The starting design is a nanobody that sits against its target, the DjlA N-terminal domain-containing co-chaperone of Litorimonas cladophorae, mainly through CDR2, with help from CDR1, CDR3 and the framework. All structures and outcomes here come from computation, and real binding may differ.

Target: MKNADTDNVMRAVAHILAVTVLLDRRQKDQEMIEFCHSVMTINQRLRPGVILPRKTILSWYEAEREKIAIALANDTDDTFKTQALEKIRDPELRRSVLASIFAICICDYEFQDEEAAFIKIALNIWKSGMPSLDEMTLIAG

Starting nanobody: EVQLVESGGGLVQAGESLRLSCAASGSVSHFAFQGWYRQPPGKQREGVAAIFRLGFKFYAESVKGRFAISKANAKNTVYLQMNSLRPEDTAVYYCKVLFGGDYYWGQGTQVTVSS

Folding the sequences together gives this model.
Amino acid sequence: MKNADTDNVMRAVAHILAVTVLLDRRQKDQEMIEFCHSVMTINQRLRPGVILPRKTILSWYEAEREKIAIALANDTDDTFKTQALEKIRDPELRRSVLASIFAICICDYEFQDEEAAFIKIALNIWKSGMPSLDEMTLIAG
Amino acid sequence: EVQLVESGGGLVQAGESLRLSCAASGSVSHFAFQGWYRQPPGKQREGVAAIFRLGFKFYAESVKGRFAISKANAKNTVYLQMNSLRPEDTAVYYCKVLFGGDYYWGQGTQVTVSS
């Protein structure tokens, strides 16, 4: 896979994880830390040896956050969320992204209903099995 | 703040079943996360099963199909049903919850599976 192709895949991943962060209206620092960690972790697995700096991820998020928030506010039929999820086709990547969605959702003491609904949409579209507990570094042990 | 008490451990033969319980103290009843962990003799603690507030469940690969996690919110209790037990399941089993931004652990219950 060429670097340009994997850049597009990483943008799709970051987009899905940003949706997850923005579904929680409480603007949590811990979710941003977990968001960046998840994007960096998936990048390392997809592109070993390619550096994706945390600052680059944060700059992208700040540039995109308002647009995503507006799209989510208008997403009454789940079309926006569904289209975002459909950009990921690889089954192994889908499982990694799902594990990251869960990690973001639980990094504080509350699990939001909107986040749970998003996970249910992902499970329906992706038809992936649940990640193993071992894949969930925040809760693995 | 949150105290957890595990129960249901013991000595069993390979192939038998056990059900572990973890009761949480106090008036708290809605955890974002509840899980079971185990520490085999001479090894590091490892995750076994987890359940999230809205019923999402996760398992370690080594226990999928044999163990089942569940909860009774009215009793503030999480359970681990362990079927088809093997000697390698021998460990101290711990309950873990996430509440108020912090993780809390129980004291542990011993499970010993003889061949």

Numbering runs sequentially along each chain, not by an antibody scheme. The binder's Phe52, Phe56 and Phe58 cover a hydrophobic patch around target Phe102, and its Arg53 pairs with target Asp113. Each mutant is made from the current lead, initially this design, and compared with it. Mutations are always in the binder.

Q: Phe52 packs against target Phe102, Ile106, Phe111 and Ile139, and Tyr59 forms a backbone hydrogen bond with target Leu133. Is the predicted effect of Phe52 to Leu plus Tyr59 to Asn on affinity positive, negative, or null?

A: Null, so the lead stays. Leucine loses Ile139 but probably supplies enough hydrophobic surface, and Asn59 keeps the bond, which needs no particular side chain.

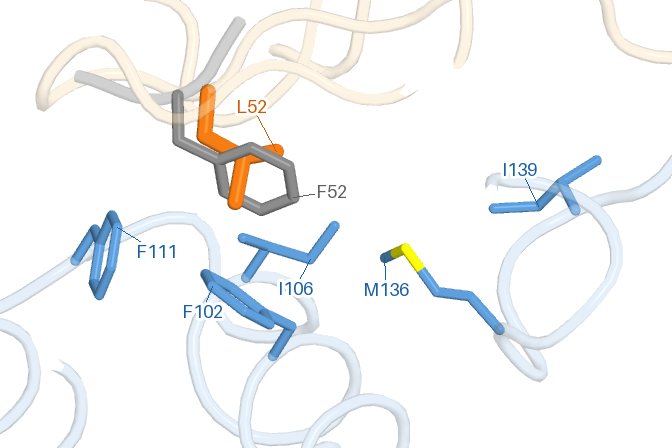
Phe52 to Leu near target Phe102, Ile106 and Phe111, with the old side chain gray, the new one orange and target residues blue. Throughout, dashed lines are the polar contacts of just the one model drawn; the text follows the consensus of the predictions, so the two can differ.

Q: Leu54 touches target Ala116, while Phe58 lies against target Phe102, Met130, Pro131, Leu133 and Met136. Does predicted binding get worse or better with Leu54 to Thr and Phe58 to Pro?

A: Much worse, and the mutant cannot be placed reliably. Proline may distort the strand next to the backbone bond at binder position 59, though the threonine could contribute.

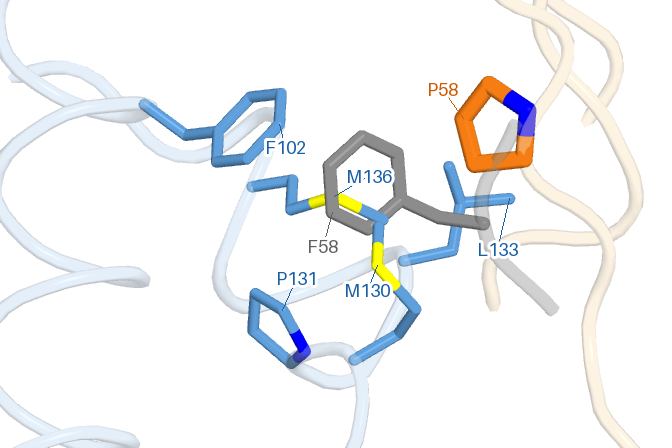
Phe58 to Pro near target Phe102, Met130 and Leu133.

Q: In CDR3, Asp102 has no lasting contact and Tyr103 grazes target Leu138 and Ile139. Should I expect Asp102 to Arg with Tyr103 to Gln to leave binding intact, or change it?

A: Change it, for the better, and this mutant becomes the current lead. Gln103 rests on target Tyr109, which Arg102 also brushes, and the binder's Phe33 gains target Ile106. Swapping an acid for a base may also suit this acidic target loop, but neither mutation can be credited alone.

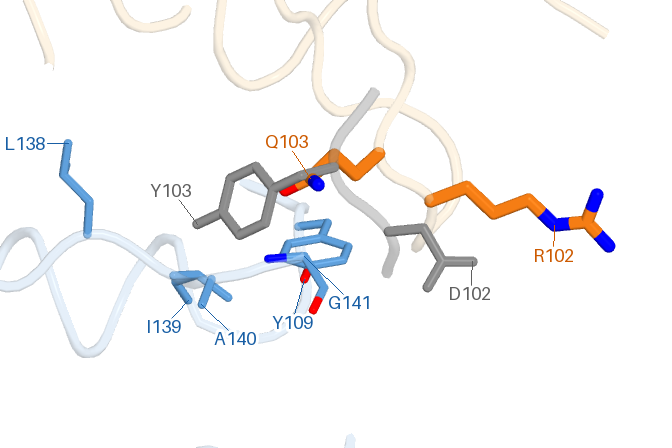
Asp102 to Arg and Tyr103 to Gln near target Tyr109, Leu138 and Ile139.

Q: Leu98 contacts target Ile106 and Tyr109, and Gly100 skims target Tyr109 and Glu110. If you tried Leu98 to Val and Gly100 to Lys, what would you anticipate for binding?

A: Essentially no change, so neither is kept. Valine loses Ile106 but holds Tyr109, perhaps enough here, and lysine finds no stable partner. The binder's Phe33 and Phe52 gain Tyr109 while giving up other contacts.

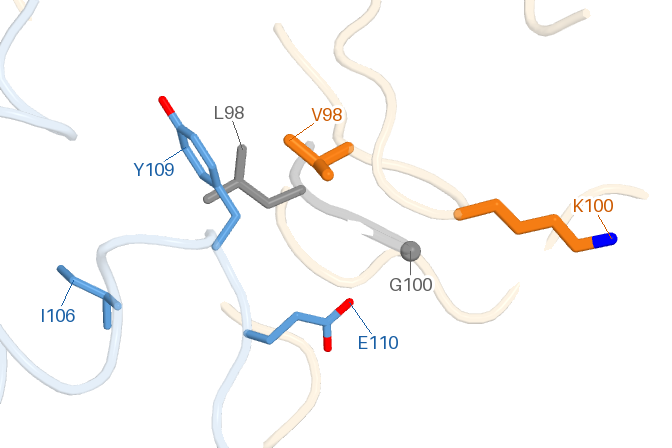
Leu98 to Val and Gly100 to Lys near target Ile106, Tyr109 and Glu110.

Q: Tyr59 bonds to target Leu133 through its backbone, and Phe99 just reaches target Tyr109. Is the modelled effect of Tyr59 to Ser and Phe99 to Thr on affinity positive, negative, or null?

A: Null, and the lead stands. Both contacts survive, and the binder's Ala50 now meets Leu133. Neither aromatic ring seems to contribute much.

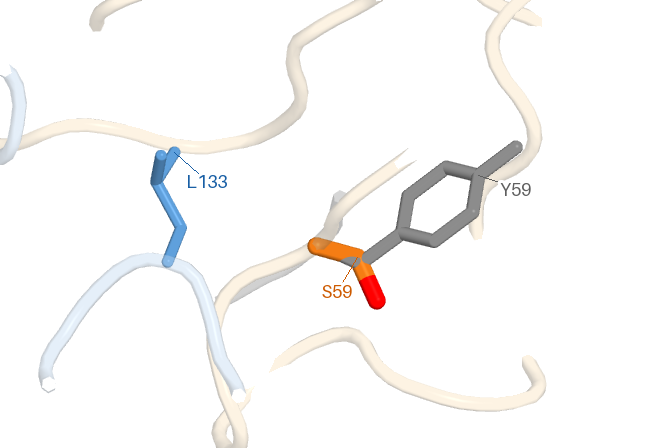
Tyr59 to Ser beside target Leu133.

Q: Ala32 sits against target Glu110 and Phe111. Arg53 packs on target Phe111, hydrogen-bonds to its backbone and forms a salt bridge with target Asp113. Can you tell me whether predicted binding gets worse or better with Ala32 to Ile and Arg53 to Ala?

A: Far worse. Ile32 keeps the same neighbors, but Ala53 loses both polar links and hardly reaches Phe111. That loss is the likelier cause, although the binder's Phe33 and Leu98 also leave target Ile106.

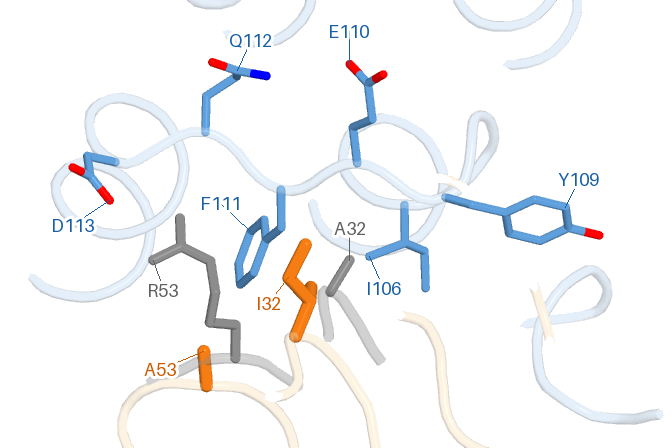
Ala32 to Ile and Arg53 to Ala near target Glu110, Phe111 and Asp113.

Q: Phe56 nestles among target Phe102, Phe111, Ala116, Ile119, Lys120, Leu123 and Met130, while Arg102 brushes target Tyr109. Should I expect Phe56 to Ile with Arg102 to Ala to preserve binding, or change it?

A: Change it, for the worse. Isoleucine no longer reaches Phe111, Leu123 or Met130, which suggests that this pocket needs a larger side chain. Ala102 still brushes Tyr109, but its lost charge could matter too.

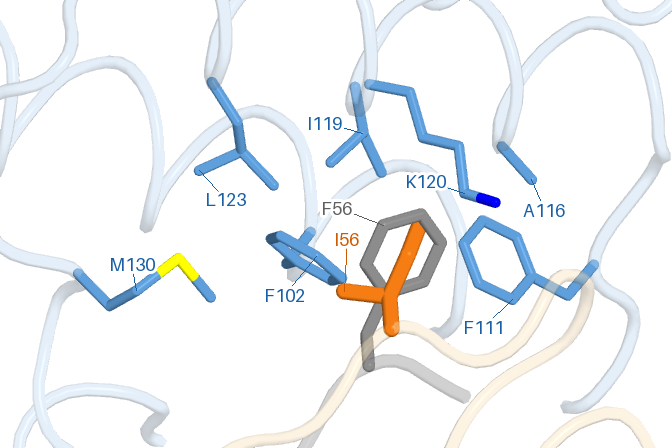
Phe56 to Ile among target Phe102, Phe111, Leu123 and Met130.

Q: Phe52 now lies on target Phe102, Ile106 and Phe111, and Phe56 fills the adjoining pocket. What would you anticipate for binding from Phe52 to Met and Phe56 to Tyr?

A: Essentially no change, and the lead is retained. Methionine gives up Ile106, and tyrosine gives up target Ala116 and Lys120. Both keep Phe102 and Phe111, which may be enough in this setting.

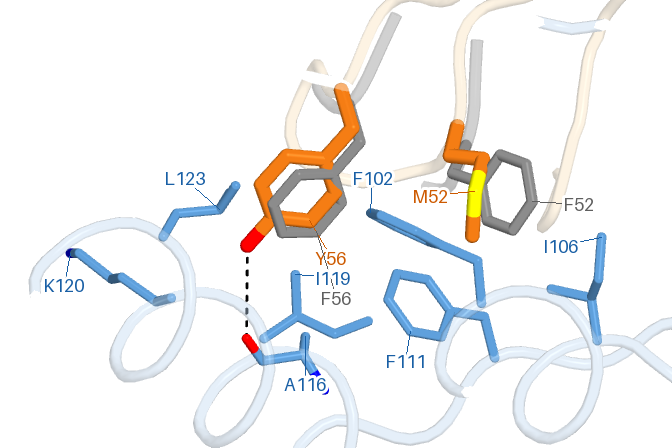
Phe52 to Met and Phe56 to Tyr near target Phe102, Phe111 and Ile119.

Q: Arg53 links to target Phe111 and Asp113, and Phe58 spreads over target Phe102, Met130, Pro131, Leu133 and Met136. Is the computed effect of Arg53 to Lys and Phe58 to Ala on affinity positive, negative, or null?

A: Positive, and both mutations pass into the current lead. Lysine, also long and positively charged, preserves the hydrogen bond and salt bridge. Alanine touches only Leu133, so the ring appears dispensable. The contacts do not clearly explain the gain.

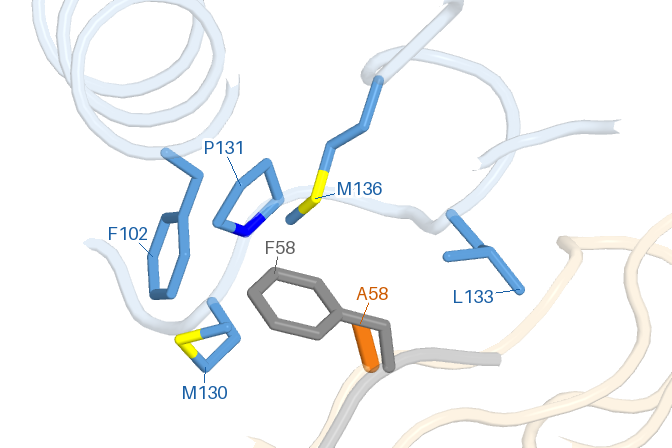
Phe58 to Ala near target Met130, Leu133 and Met136.

Q: In this lead, Phe52 contacts target Phe102, Phe111, Met136 and Ile139, while Phe56 occupies its pocket without touching Phe111. Does predicted binding get worse or better with Phe52 to Met and Phe56 to Tyr here?

A: Worse, most likely. Methionine keeps only Phe102. Tyrosine hydrogen-bonds to the backbone of target Lys120 but loses target Ala116, and neither residue touches Phe111. With the binder's Phe58 gone, the interface may depend more on the remaining phenylalanines.

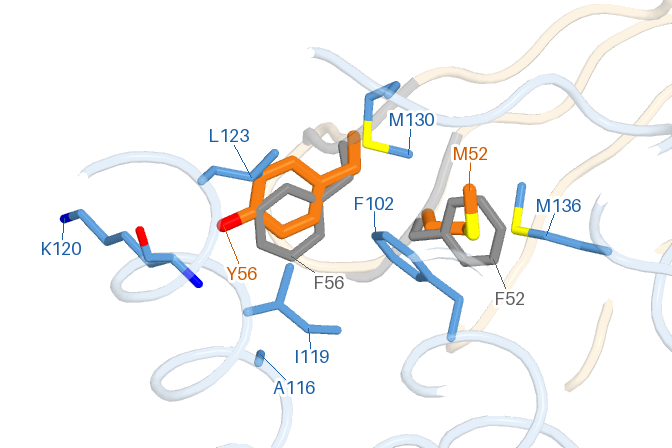
Phe52 to Met and Phe56 to Tyr near target Phe102, Lys120 and Met136.

Q: Phe52 sits on the hydrophobic patch around target Phe102, and Gly100 lightly touches target Glu110. Should I expect Phe52 to Asn with Gly100 to Ser to leave binding intact, or change it?

A: Change it, greatly for the worse, with no dependable bound position emerging. A small polar amide is probably a poor cover for this patch, though the serine is not tested alone.

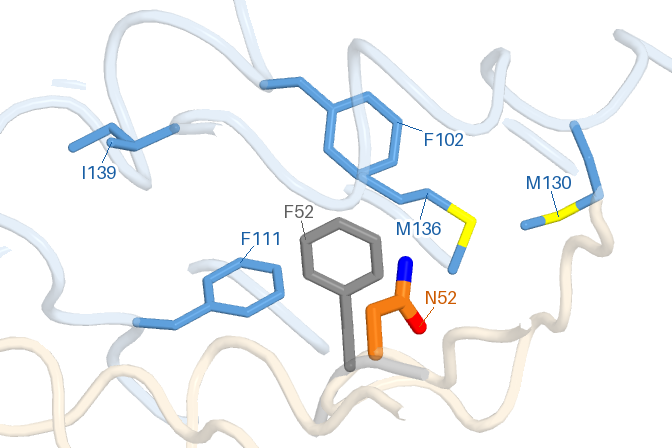
Phe52 to Asn near target Phe102, Phe111 and Met136.

Q: Ala58 touches target Leu133, and Leu98 rests on target Ile106 and Tyr109. If you tried Ala58 to Lys and Leu98 to Asn, what would you anticipate for binding?

A: A steep decline, and the model cannot settle on a complex. Both mutations bring polar groups to largely nonpolar surfaces, so either could be responsible.

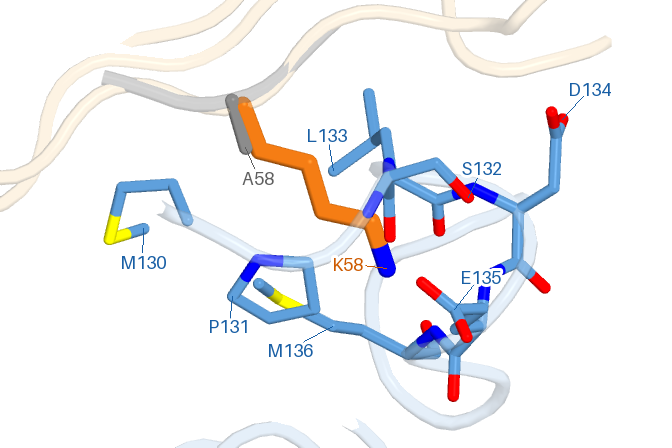
Ala58 to Lys, laid onto the current lead's pose, near target Met130, Leu133 and Met136.

Q: Leu54 leans on target Ala116, and Ala58 on target Leu133. Is the predicted effect of Leu54 to Gly and Ala58 to Ile on affinity positive, negative, or null?

A: Null, so the lead stays. Glycine only grazes Ala116 and target Lys120, isoleucine adds target Met130, and the binder's Phe56 regains target Phe111. Either both sites are forgiving, or gains and losses cancel.

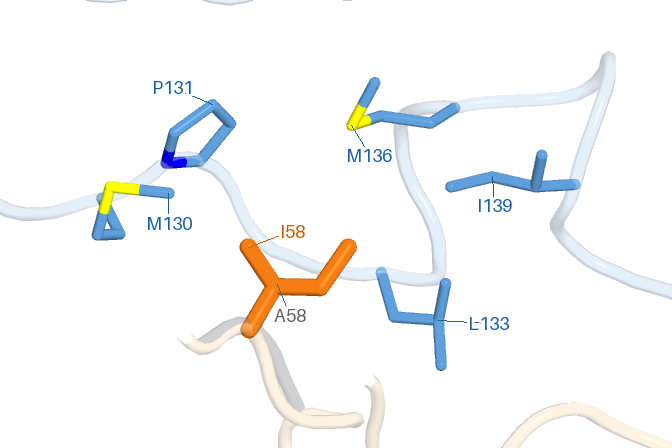
Ala58 to Ile near target Met130 and Leu133.

Q: Ala58 packs against target Leu133, and Tyr59 bonds to that residue's backbone. Can you tell me whether modelled binding gets worse or better with Ala58 to His and Tyr59 to Leu?

A: Much worse. Histidine hydrogen-bonds to the backbone of target Pro131 and Leu133, but Leu59 loses its hold, and the binder's Tyr37 and Gly47 lose their bonds to target Ile139 and Ala140. Since other replacements for Tyr59 keep the backbone bond, histidine may be displacing this stretch of the target.

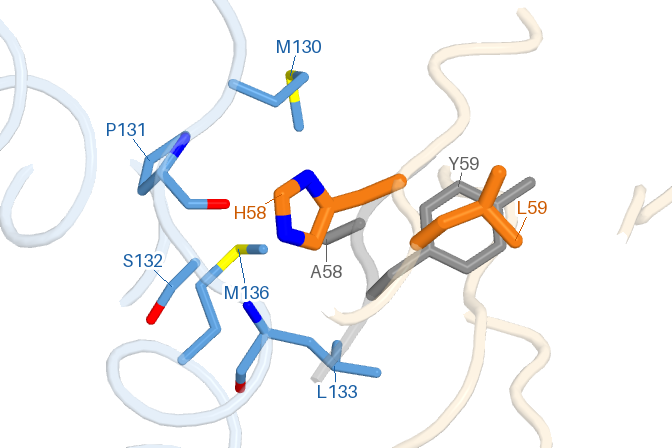
Ala58 to His and Tyr59 to Leu near target Pro131, Ser132 and Leu133.

Q: Lys53 bonds to target Phe111 and Asp113, while Ala58 meets target Leu133. Should I expect Lys53 to Phe with Ala58 to Val to preserve binding, or change it?

A: Change it, sharply for the worse. Phenylalanine lies against Phe111 and Asp113 but offers neither hydrogen bond nor salt bridge. Valine adds target Met130 and Met136, and the similar isoleucine is tolerated, so losing the lysine is the likelier cause.

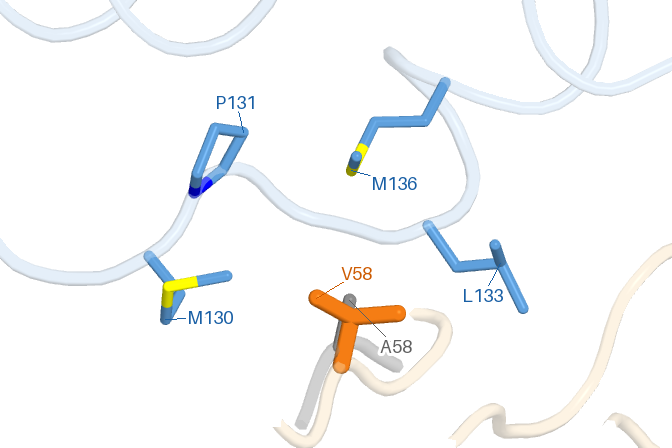
Ala58 to Val near target Met130, Leu133 and Met136.

Q: Phe52 covers target Phe102, Phe111, Met136 and Ile139, and Tyr59 holds the backbone of target Leu133. What would you anticipate for binding from Phe52 to Ser and Tyr59 to Asp?

A: A large decline, with no trustworthy placement. Serine probably leaves the hydrophobic patch unfilled, and aspartate may add repulsion from nearby target acids such as Asp134.

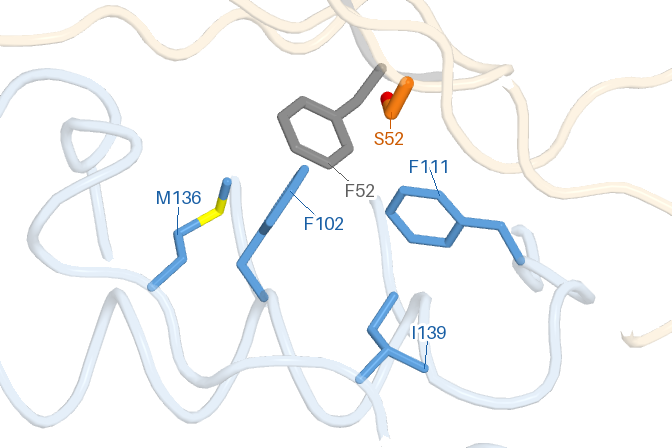
Phe52 to Ser near target Phe102, Phe111 and Ile139.

Q: Phe33 packs against target Ile106 and Ile139, and Lys57 skims target Met130. Is the computed effect of Phe33 to Leu and Lys57 to Ile on affinity positive, negative, or null?

A: Positive, making this mutant the current lead. Leu33 only grazes Ile106, Ile57 still skims Met130, and the binder's Phe56 regains target Phe111. Isoleucine may stabilize the CDR2 strand, but the contacts leave the cause uncertain.

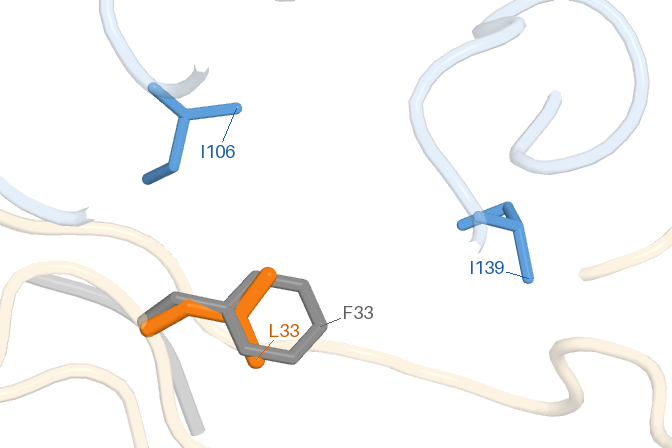
Phe33 to Leu near target Ile106 and Ile139.

Q: Phe52 now meets target Phe102, Ile106, Phe111 and Met136, and Gly100 brushes target Glu110. Does predicted binding get worse or better with Phe52 to Lys and Gly100 to Lys?

A: Far worse, and the mutant finds no convincing position. Lys100 is tolerated in an earlier mutant, so the likely cause is burying the charge of Lys52 in the hydrophobic patch.

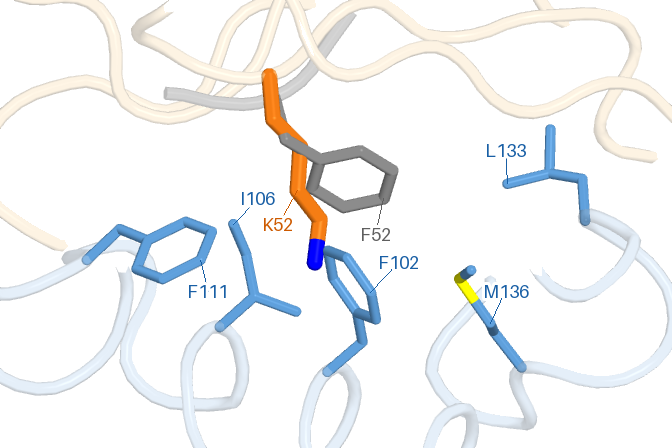
Phe52 to Lys, laid onto the current lead's pose, near target Phe102, Ile106 and Phe111.

The best design overall carries Phe33 to Leu, Arg53 to Lys, Lys57 to Ile, Phe58 to Ala, Asp102 to Arg and Tyr103 to Gln. It is predicted to bind far better than the start, with a confidently modelled interface.

Final nanobody: EVQLVESGGGLVQAGESLRLSCAASGSVSHFALQGWYRQPPGKQREGVAAIFKLGFIAYAESVKGRFAISKANAKNTVYLQMNSLRPEDTAVYYCKVLFGGRQYWGQGTQVTVSS

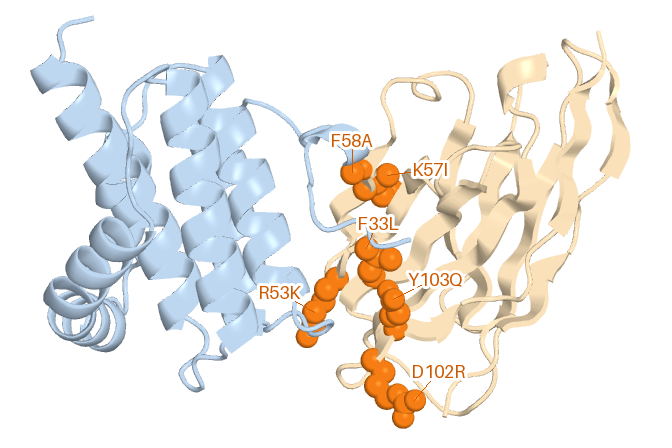
The final complex, with the target pale blue, the binder pale orange and side chains that differ from the start as orange spheres.

For this target, the predictions favor large hydrophobic side chains at binder positions 52 and 56, with phenylalanine the safest choice for the surface around target Phe102, Phe111 and Leu123. They favor lysine or arginine at binder position 53, reaching target Asp113 and the Phe111 backbone. Binder position 58 can be as small as alanine, while position 59 serves mainly through its backbone bond to target Leu133. In CDR3, a hydrophobic residue at 98 and the pair Arg102 and Gln103 suit target Tyr109.

Although every mutation comes paired with another, the predictions argue against polar or charged residues at binder position 52, removing the charge at 53, shrinking 56, and placing proline, lysine or histidine at 58.